# Design review: a nanobody against a bacterial Big-1 domain-containing protein

Target sequence: MPTVKVTVLRDGKPVSGNRVVIEISGLGGGMSNAEYTDSSGVAEFDVEDGQEGKVYVDGSNYEHWGSYSANDITVNL

Starting nanobody, numbered sequentially rather than by an antibody scheme: EVQLVESGGGLVQAGGSLRLSCAASGSTFTAFVSRWYRQAPGKQRELVASIFISGDAKYVDSVKGRFTISRDNAENTLYLQMNSLKPEDTAVYYCWDQYFEDPGKEYWGQGTQVTVSS

In silico complex, binder last:
């Protein structure tokens, strides 16, 4: 099952405890459940092949990203 | 408690236009995605249009080019501009919100009737 792995960094160091959600694009798309970054600054989301979306950290609109399967995304605060 | 109230429905002749509004009251929440649904008599409720916090809008094929979804975040109000209306658009229209602060919960309006006469 493909995943989107989001790593949140500040000044090159992981940020734990940040609330991350992803937007699933499309007419019937929506918001993922919230996931919180771990001690490595990582939050993961299960996705379907061909889905596109955006990543939001603490409610901020940080990154646009296209179609993915098992992608790593880094958000620099 | 968040309440969604639709307005702007009514009777209109085919080819006419109507603008629906959906005001969210009692909310300090941030709308992540908002939608319009409709339900014709004897039919299943169907998704018509969605708008995301990013401003991206998506539509069911049958309304593309005729309907425009928009949101005024300062007024906390969702809109559906419906142009070139057809009798087939006759339905009860419902607004729907999902908020960052409450990701597991869907909020629904009570609906507003749109009737398009030939």
């Amino acid at each position: 099952m493909p995943t989107v792995k989001v790593t949140v960094l500040r000044d090159g160091k992981p940020v734990s405890g940040n609330r991350v959600v992803i937007e699933i694009s499309g007419l019937g798309g929506g918001m993922s459940n919230a996931e919180y970054t771990d001690s490595s600054g990582v939050a993961e989301f299960d996705v379907e092949d061909g889905q596109e979306g955006k990543v939001y950290v603490d409610g901020s609109n940080y990154e646009h990203w296209g179609s993915y399967s098992a992608n790593d995304i880094t958000v620099n605060l | 408690e968040v309440q969604l109230v639709e307005s702007g429905g009514g009777l209109v002749q085919a080819g006419g236009s109507l603008r629906l509004s959906c005001a969210a009251s009692g909310s300090t929440f941030t709308a992540f995605v908002s939608r319009w649904y409709r339900q014709a008599p004897g039919k299943q409720r169907e998704l018509v249009a969605s708008i995301f916090i990013s401003g991206d809008a998506k539509y069911v094929d049958s309304v593309k080019g005729r309907f425009t979804i928009s949101r005024d975040n300062a007024e906390n109000t969702l809109y559906l501009q419906m142009n070139s209306l057809k009798p087939e658009d006759t339905a009860v229209y419902y607004c729907w919100d999902q908020y960052f602060e409450d990701p597991g919960k869907e909020y629904w309006g009570q609906g507003t009737q749109v009737t398009v006469s030939s």

All structures and outcomes here are model predictions, not experimental results.

## The target's strands and glycine-rich loop

The first design combined F32I and D56N. Binder Phe32 had packed against target Val21, Glu23, Met31 and Tyr56, while binder Asp56 formed a salt bridge with target Lys54 near the like-charged Glu23. With these substitutions, binding was likely to be far poorer than at the start. No reliable pose emerged. Losing the aromatic ring, the salt bridge or both may have been responsible.

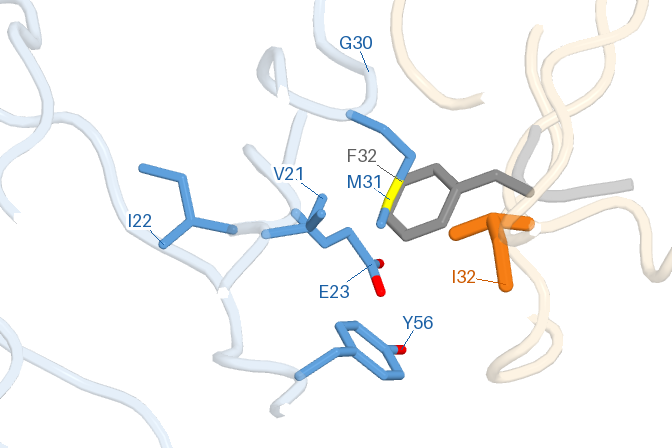
F32I near target Val21, Glu23, Met31 and Tyr56, with the old side chain gray, the new one orange and target residues blue. Only one of the repeated predictions is pictured each time, with dashes for its possible hydrogen bonds; the text follows the consensus of the predictions, so the two can differ.

The next design paired K58F with F100I. Binder Lys58 had rested on target Gly26 and Leu27. Binder Phe100 had packed on target Val21 and Gly59, its backbone hydrogen-bonded to Arg19. With the pair installed, the nanobody was predicted to be a superior binder, and it became the current lead. Phe58 extended its reach to target Ser25, while Ile100 kept the backbone bond and packed on target Met31. Better nonpolar packing may have outweighed the hydrogen bonds lost from binder Arg35 to target Gly28 and from binder Gln98 to target Met31.

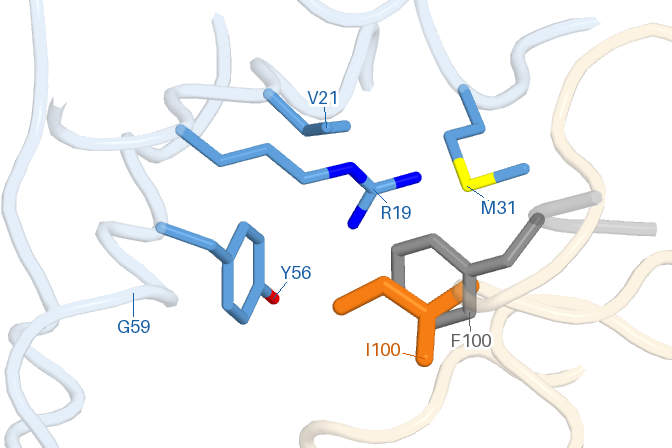
F100I with target Arg19, Val21, Met31, Tyr56 and Gly59.

R35P and F58Y followed. Binder Arg35 had hydrogen-bonded to the backbone of target Gly29, and binder Phe58 had covered target Ser25 through Leu27. The computed call was binding greatly weakened relative to the current lead, with no dependable pose. Proline cannot donate a hydrogen bond and may have distorted the nanobody's backbone, though the added hydroxyl at 58 could also have contributed.

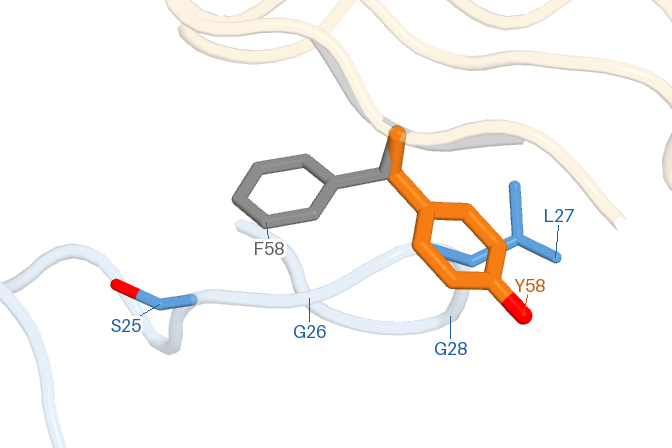
F58Y, laid onto the earlier design's pose, beside target Ser25 through Gly28.

F32Y and F58V altered two binder rings, one on target Val21, Glu23, Met31 and Tyr56, the other on target Ser25 through Leu27. This design was expected to bind much less tightly. The model could not place it with confidence. A hydroxyl at 32 may have been hard to bury, or valine too short to cover the loop.

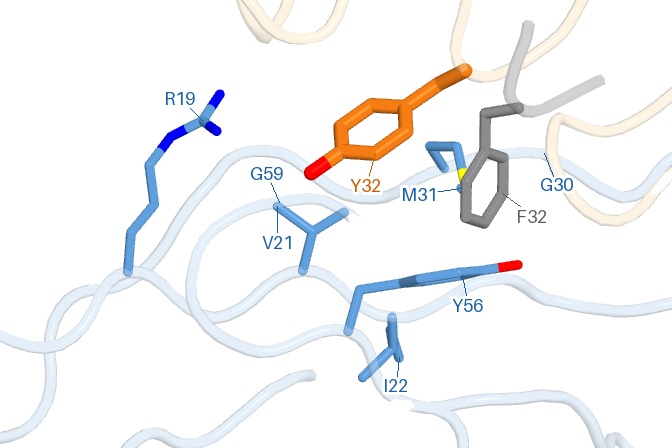
F32Y among target Val21, Gly30, Met31 and Tyr56.

## Around target Gly29 and Met31

R35Y and P103T replaced the binder arginine bonded to target Gly29 and a proline that grazed target Arg19 and Met31 through Ala34. I read the prediction as a large loss for binding. The pose was uncertain. Tyrosine may have been too rigid to reach the glycine backbone, and removing proline may have loosened CDR3.

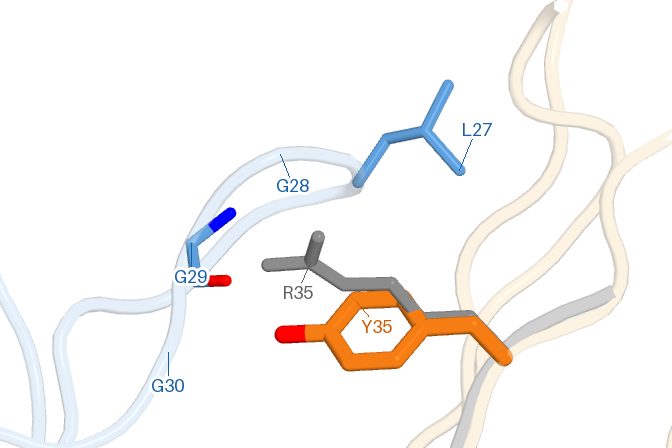
R35Y, laid onto the earlier design's pose, beside target Leu27 through Gly30.

V33H came with P103L. Binder Val33 had only brushed target Gly30, and binder Pro103 lay lightly against target Arg19 and the Met31 stretch. The substitutions sharply reduced predicted affinity. No credible pose was found, and such faint original contacts explain little, although the larger side chains may have crowded the interface.

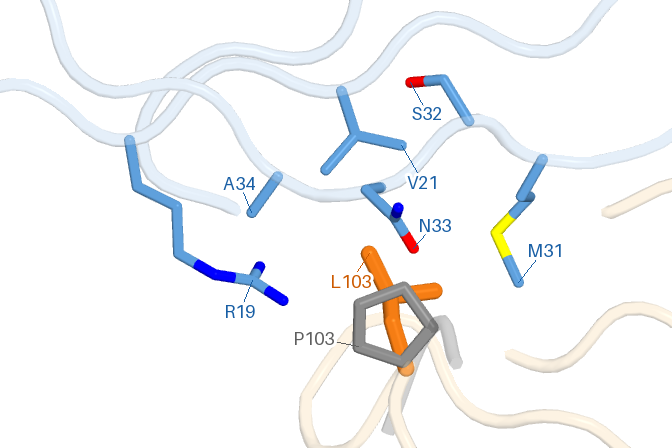
P103L near target Arg19, Val21 and Met31 through Ala34.

Next came R35K and F52Q. Binder Arg35 had bonded to target Gly29, and binder Phe52 had packed on target Glu23, Gly29 and Gly30. With both made, binding was likely to be better, and this design became the current lead. Lys35 preserved the bond, and Gln52 lay against target Glu23 and Ser25. Binder Val33 settled onto target Gly30 and Met31, and the backbone of binder Ile53 bonded to target Glu23, while binder Phe32 withdrew from most of its partners. The slimmer side chains may have allowed a closer fit.

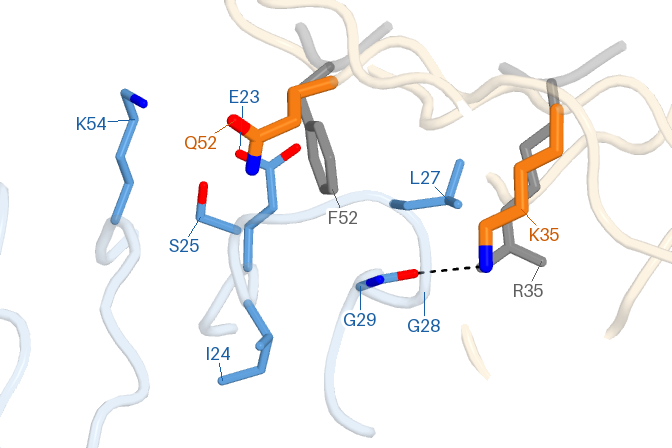
F52Q and R35K with target Glu23, Ser25, Gly28, Gly29 and Lys54.

K35R and I100F restored two starting residues. Binder Lys35 had bonded to target Gly29, while binder Ile100 bonded through its backbone to target Arg19 and packed on Val21, Met31 and Tyr56. The result was modelled as a markedly inferior binder. Arg35 also reached target Gly28, and Phe100 spread toward target Asp58 and Gly59. However, packing was lost between binder Val33 and target Met31, binder Ser50 and target Leu27, and binder Gln52 and target Ser25. The bulkier residues apparently gained local contacts at the expense of the overall fit.

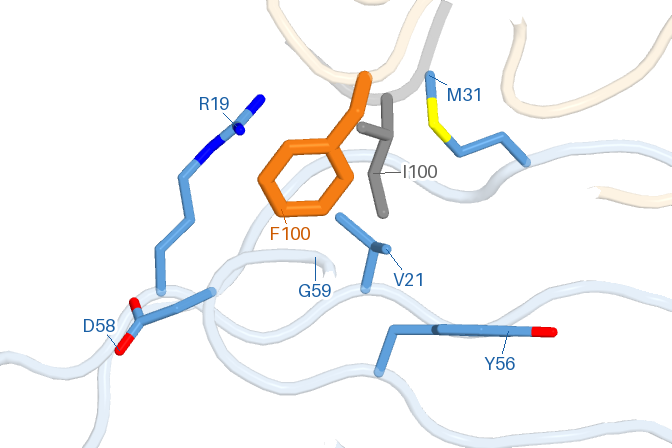
I100F with target Arg19, Val21, Met31, Tyr56, Asp58 and Gly59.

## CDR2 beside target Glu23

Q52H was paired with P103Q. Binder Gln52 had packed on target Glu23 and Ser25, and binder Pro103 by now rested on target Val21. The prediction put binding far below that of the current lead. His52 added a hydrogen bond to target Glu23, but binder Ile53 lost its bond and packing there, and Gln103 only skimmed target Arg19 and Met31. The new bond probably could not repay these losses.

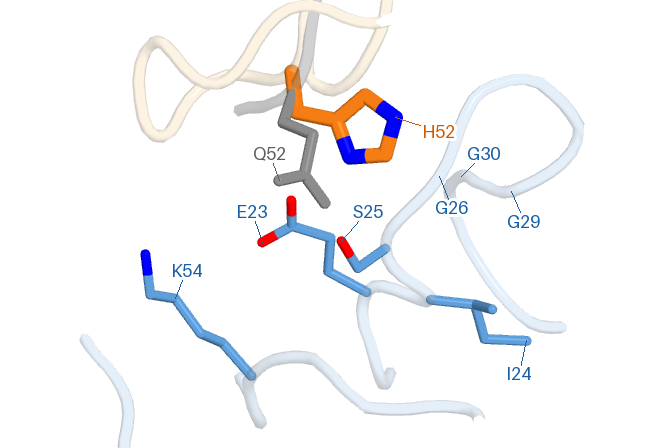
Q52H beside target Glu23, Ser25 and Lys54.

I53L and F58G came next. Besides its backbone bond, binder Ile53 had packed on target Glu23, Met31 and Tyr56, while binder Phe58 covered target Gly26 and Leu27. The design was expected to bind far less tightly. Leu53 made no lasting contact, and Gly58 scarcely reached target Leu27. Removing the ring may have unseated CDR2 as a whole.

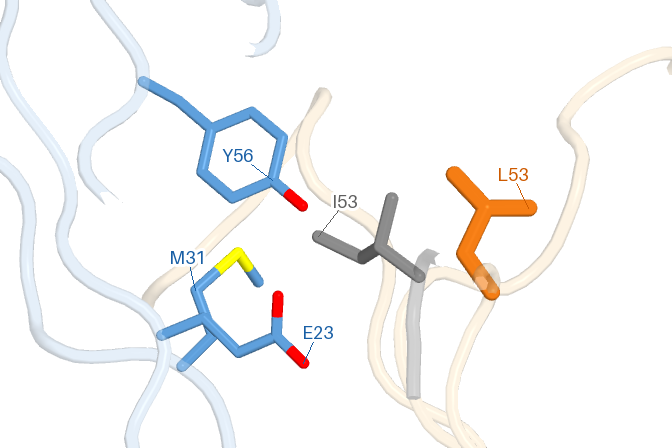
I53L with target Glu23, Met31 and Tyr56.

## CDR3 and the edges of the interface

Q98V and Y99M changed neighbouring binder residues. Gln98 had packed on target Met31 and was again bonded to its backbone, whereas Tyr99 only grazed it. As I saw it, the predicted effect was a heavy loss for binding. Val98 kept the packing but could not form the bond, and Met99 had no steady partner. Binder Ser50 also lost its bond to target Leu27, suggesting that the disturbance spread beyond CDR3.

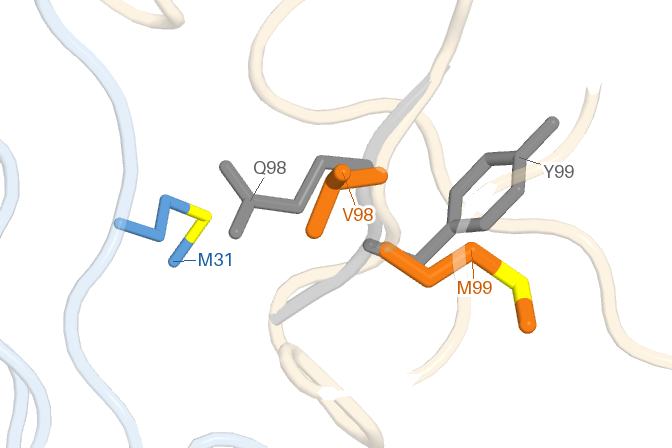
Q98V and Y99M beside target Met31, with the old binder laid onto the new pose.

I100Q and P103A replaced binder residues that shared target Val21, with Ile100 also covering target Met31 and Tyr56. These substitutions greatly lowered computed affinity. Gln100 retained the backbone bond to target Arg19 but packed only on Met31, which Ala103 hardly reached. Leaving the nonpolar Val21 uncovered was a plausible cause.

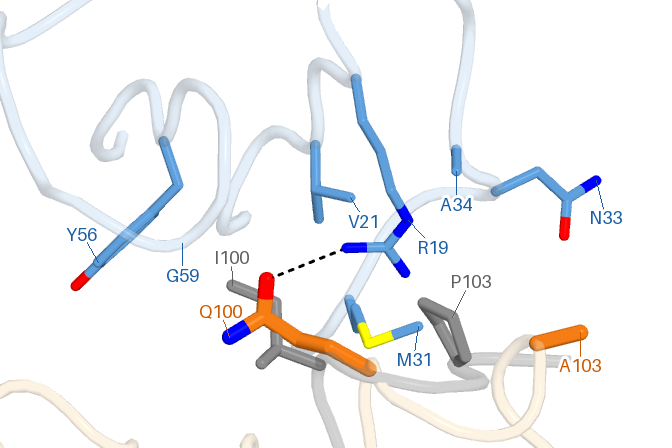
I100Q and P103A with target Arg19, Val21, Met31 and Tyr56.

F29S and E106K involved binder residues with no steady target contact. Once they were made, binding was likely to be better, and the design became the current lead. Neither new residue engaged the target, but binder Pro103 gained packing on target Met31 and Ser32, while binder Val33 left target Gly30. The contacts did not readily explain the gain, which may have reflected loop shape or overall charge.

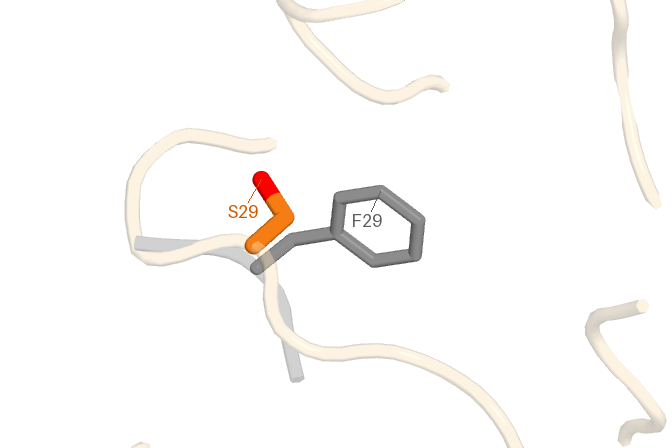
F29S, with no target residue close enough to be drawn.

F32L accompanied I100N. Binder Phe32 now merely brushed target Met31, while binder Ile100 still bonded to target Arg19 and covered Val21, Met31 and Tyr56. With these installed, the nanobody was predicted to be a much inferior binder. Leu32 had no stable contact, Asn100 bonded instead to the backbone of target Gly29, and binder Glu101 lost its backbone bond to target Arg19. As with glutamine, a polar side chain at 100 seemed ill suited to the hydrophobic patch.

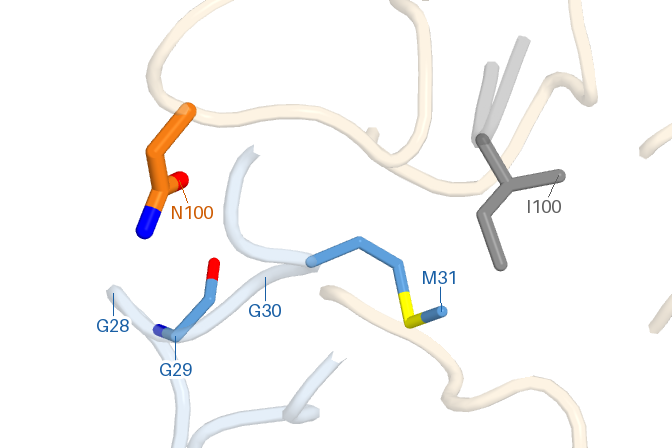
I100N near target Gly28 through Met31, with the old binder laid onto the new pose.

## Binder residues facing target Met31 and Lys54

I53L was then combined with D56R. Binder Ile53 had sat against target Glu23, Met31 and Tyr56, and binder Asp56 had formed the salt bridge with target Lys54. The modelled call was binding severely weakened relative to the current lead. Leu53 only skimmed target Glu23, and Arg56 only skimmed target Ser25. A positive charge facing Lys54 may have pushed CDR2 away.

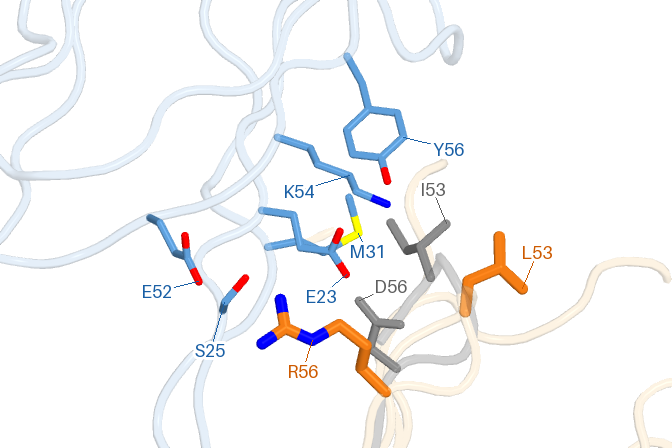
I53L and D56R with target Glu23, Ser25, Met31, Lys54 and Tyr56.

Y99F and E101I replaced the binder tyrosine grazing target Met31 and the glutamate whose backbone bonded to target Arg19. Binding was expected to be much less tight. Both contacts survived, and Ile101 added packing on target Tyr62. However, binder Pro103 left target Ser32, and binder Gly104 lost its backbone bond to target Asn33, so CDR3 may have shifted unfavorably.

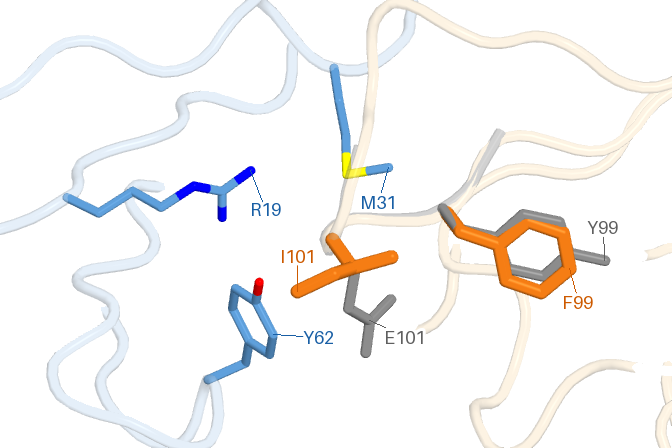
E101I and Y99F near target Arg19, Met31 and Tyr62, with the old binder laid onto the new pose.

I53L was also tried with Y99L, again replacing the binder isoleucine on target Glu23, Met31 and Tyr56 and the tyrosine beside Met31. I took the prediction as a loss for binding, though a milder one. Leu53 kept all of isoleucine's contacts, and Leu99 still brushed target Met31, so the contacts did not explain the drop. Leucine could evidently fit at 53, which suggests that its earlier detachment owed something to the accompanying substitutions.

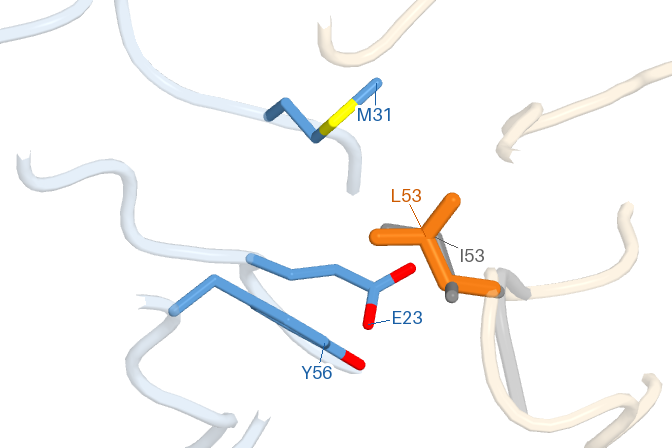
I53L beside target Glu23, Met31 and Tyr56.

## What the target wants from a binder

The best design carried F29S, R35K, F52Q, K58F, F100I and E106K. It was predicted to bind far better than the starting nanobody, with a confidently modelled interface.

Final sequence: EVQLVESGGGLVQAGGSLRLSCAASGSTSTAFVSKWYRQAPGKQRELVASIQISGDAFYVDSVKGRFTISRDNAENTLYLQMNSLKPEDTAVYYCWDQYIEDPGKKYWGQGTQVTVSS

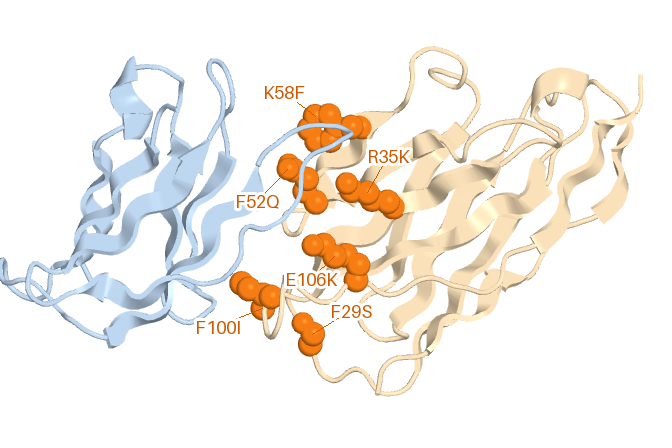
The whole final complex, with the target pale blue, the binder pale orange and side chains that differ from the start as orange spheres.

Substitutions always came in pairs, so individual preferences remain inferences. The predictions favored compact nonpolar side chains over target Val21, Met31 and Tyr56, supplied by binder Val33, Ile53, Ile100 and Pro103. On the target's glycine-rich loop, they favored binder Phe58 and Leu47 against Leu27, with hydrogen-bond donors for the exposed backbone: binder Ser50 to target Leu27, Lys35 to Gly29 and Gln98 to Met31.

Binder Gln52 suited the polar surface at target Glu23 and Ser25, and an acidic residue at 56 complemented target Lys54. The binder's own backbone mattered in the model too, bonding from position 53 to target Glu23, from 100 and 101 to Arg19, and from 104 to Asn33.

The predictions argued against polar residues at binder position 100, proline or tyrosine at 35, small residues at 58, and loss of the negative charge at 56. Every design that replaced binder Phe32, Tyr99 or Pro103 also fared worse, even where that residue's contacts were faint. New local contacts were best avoided when they came at the cost of the fit across the rest of the interface.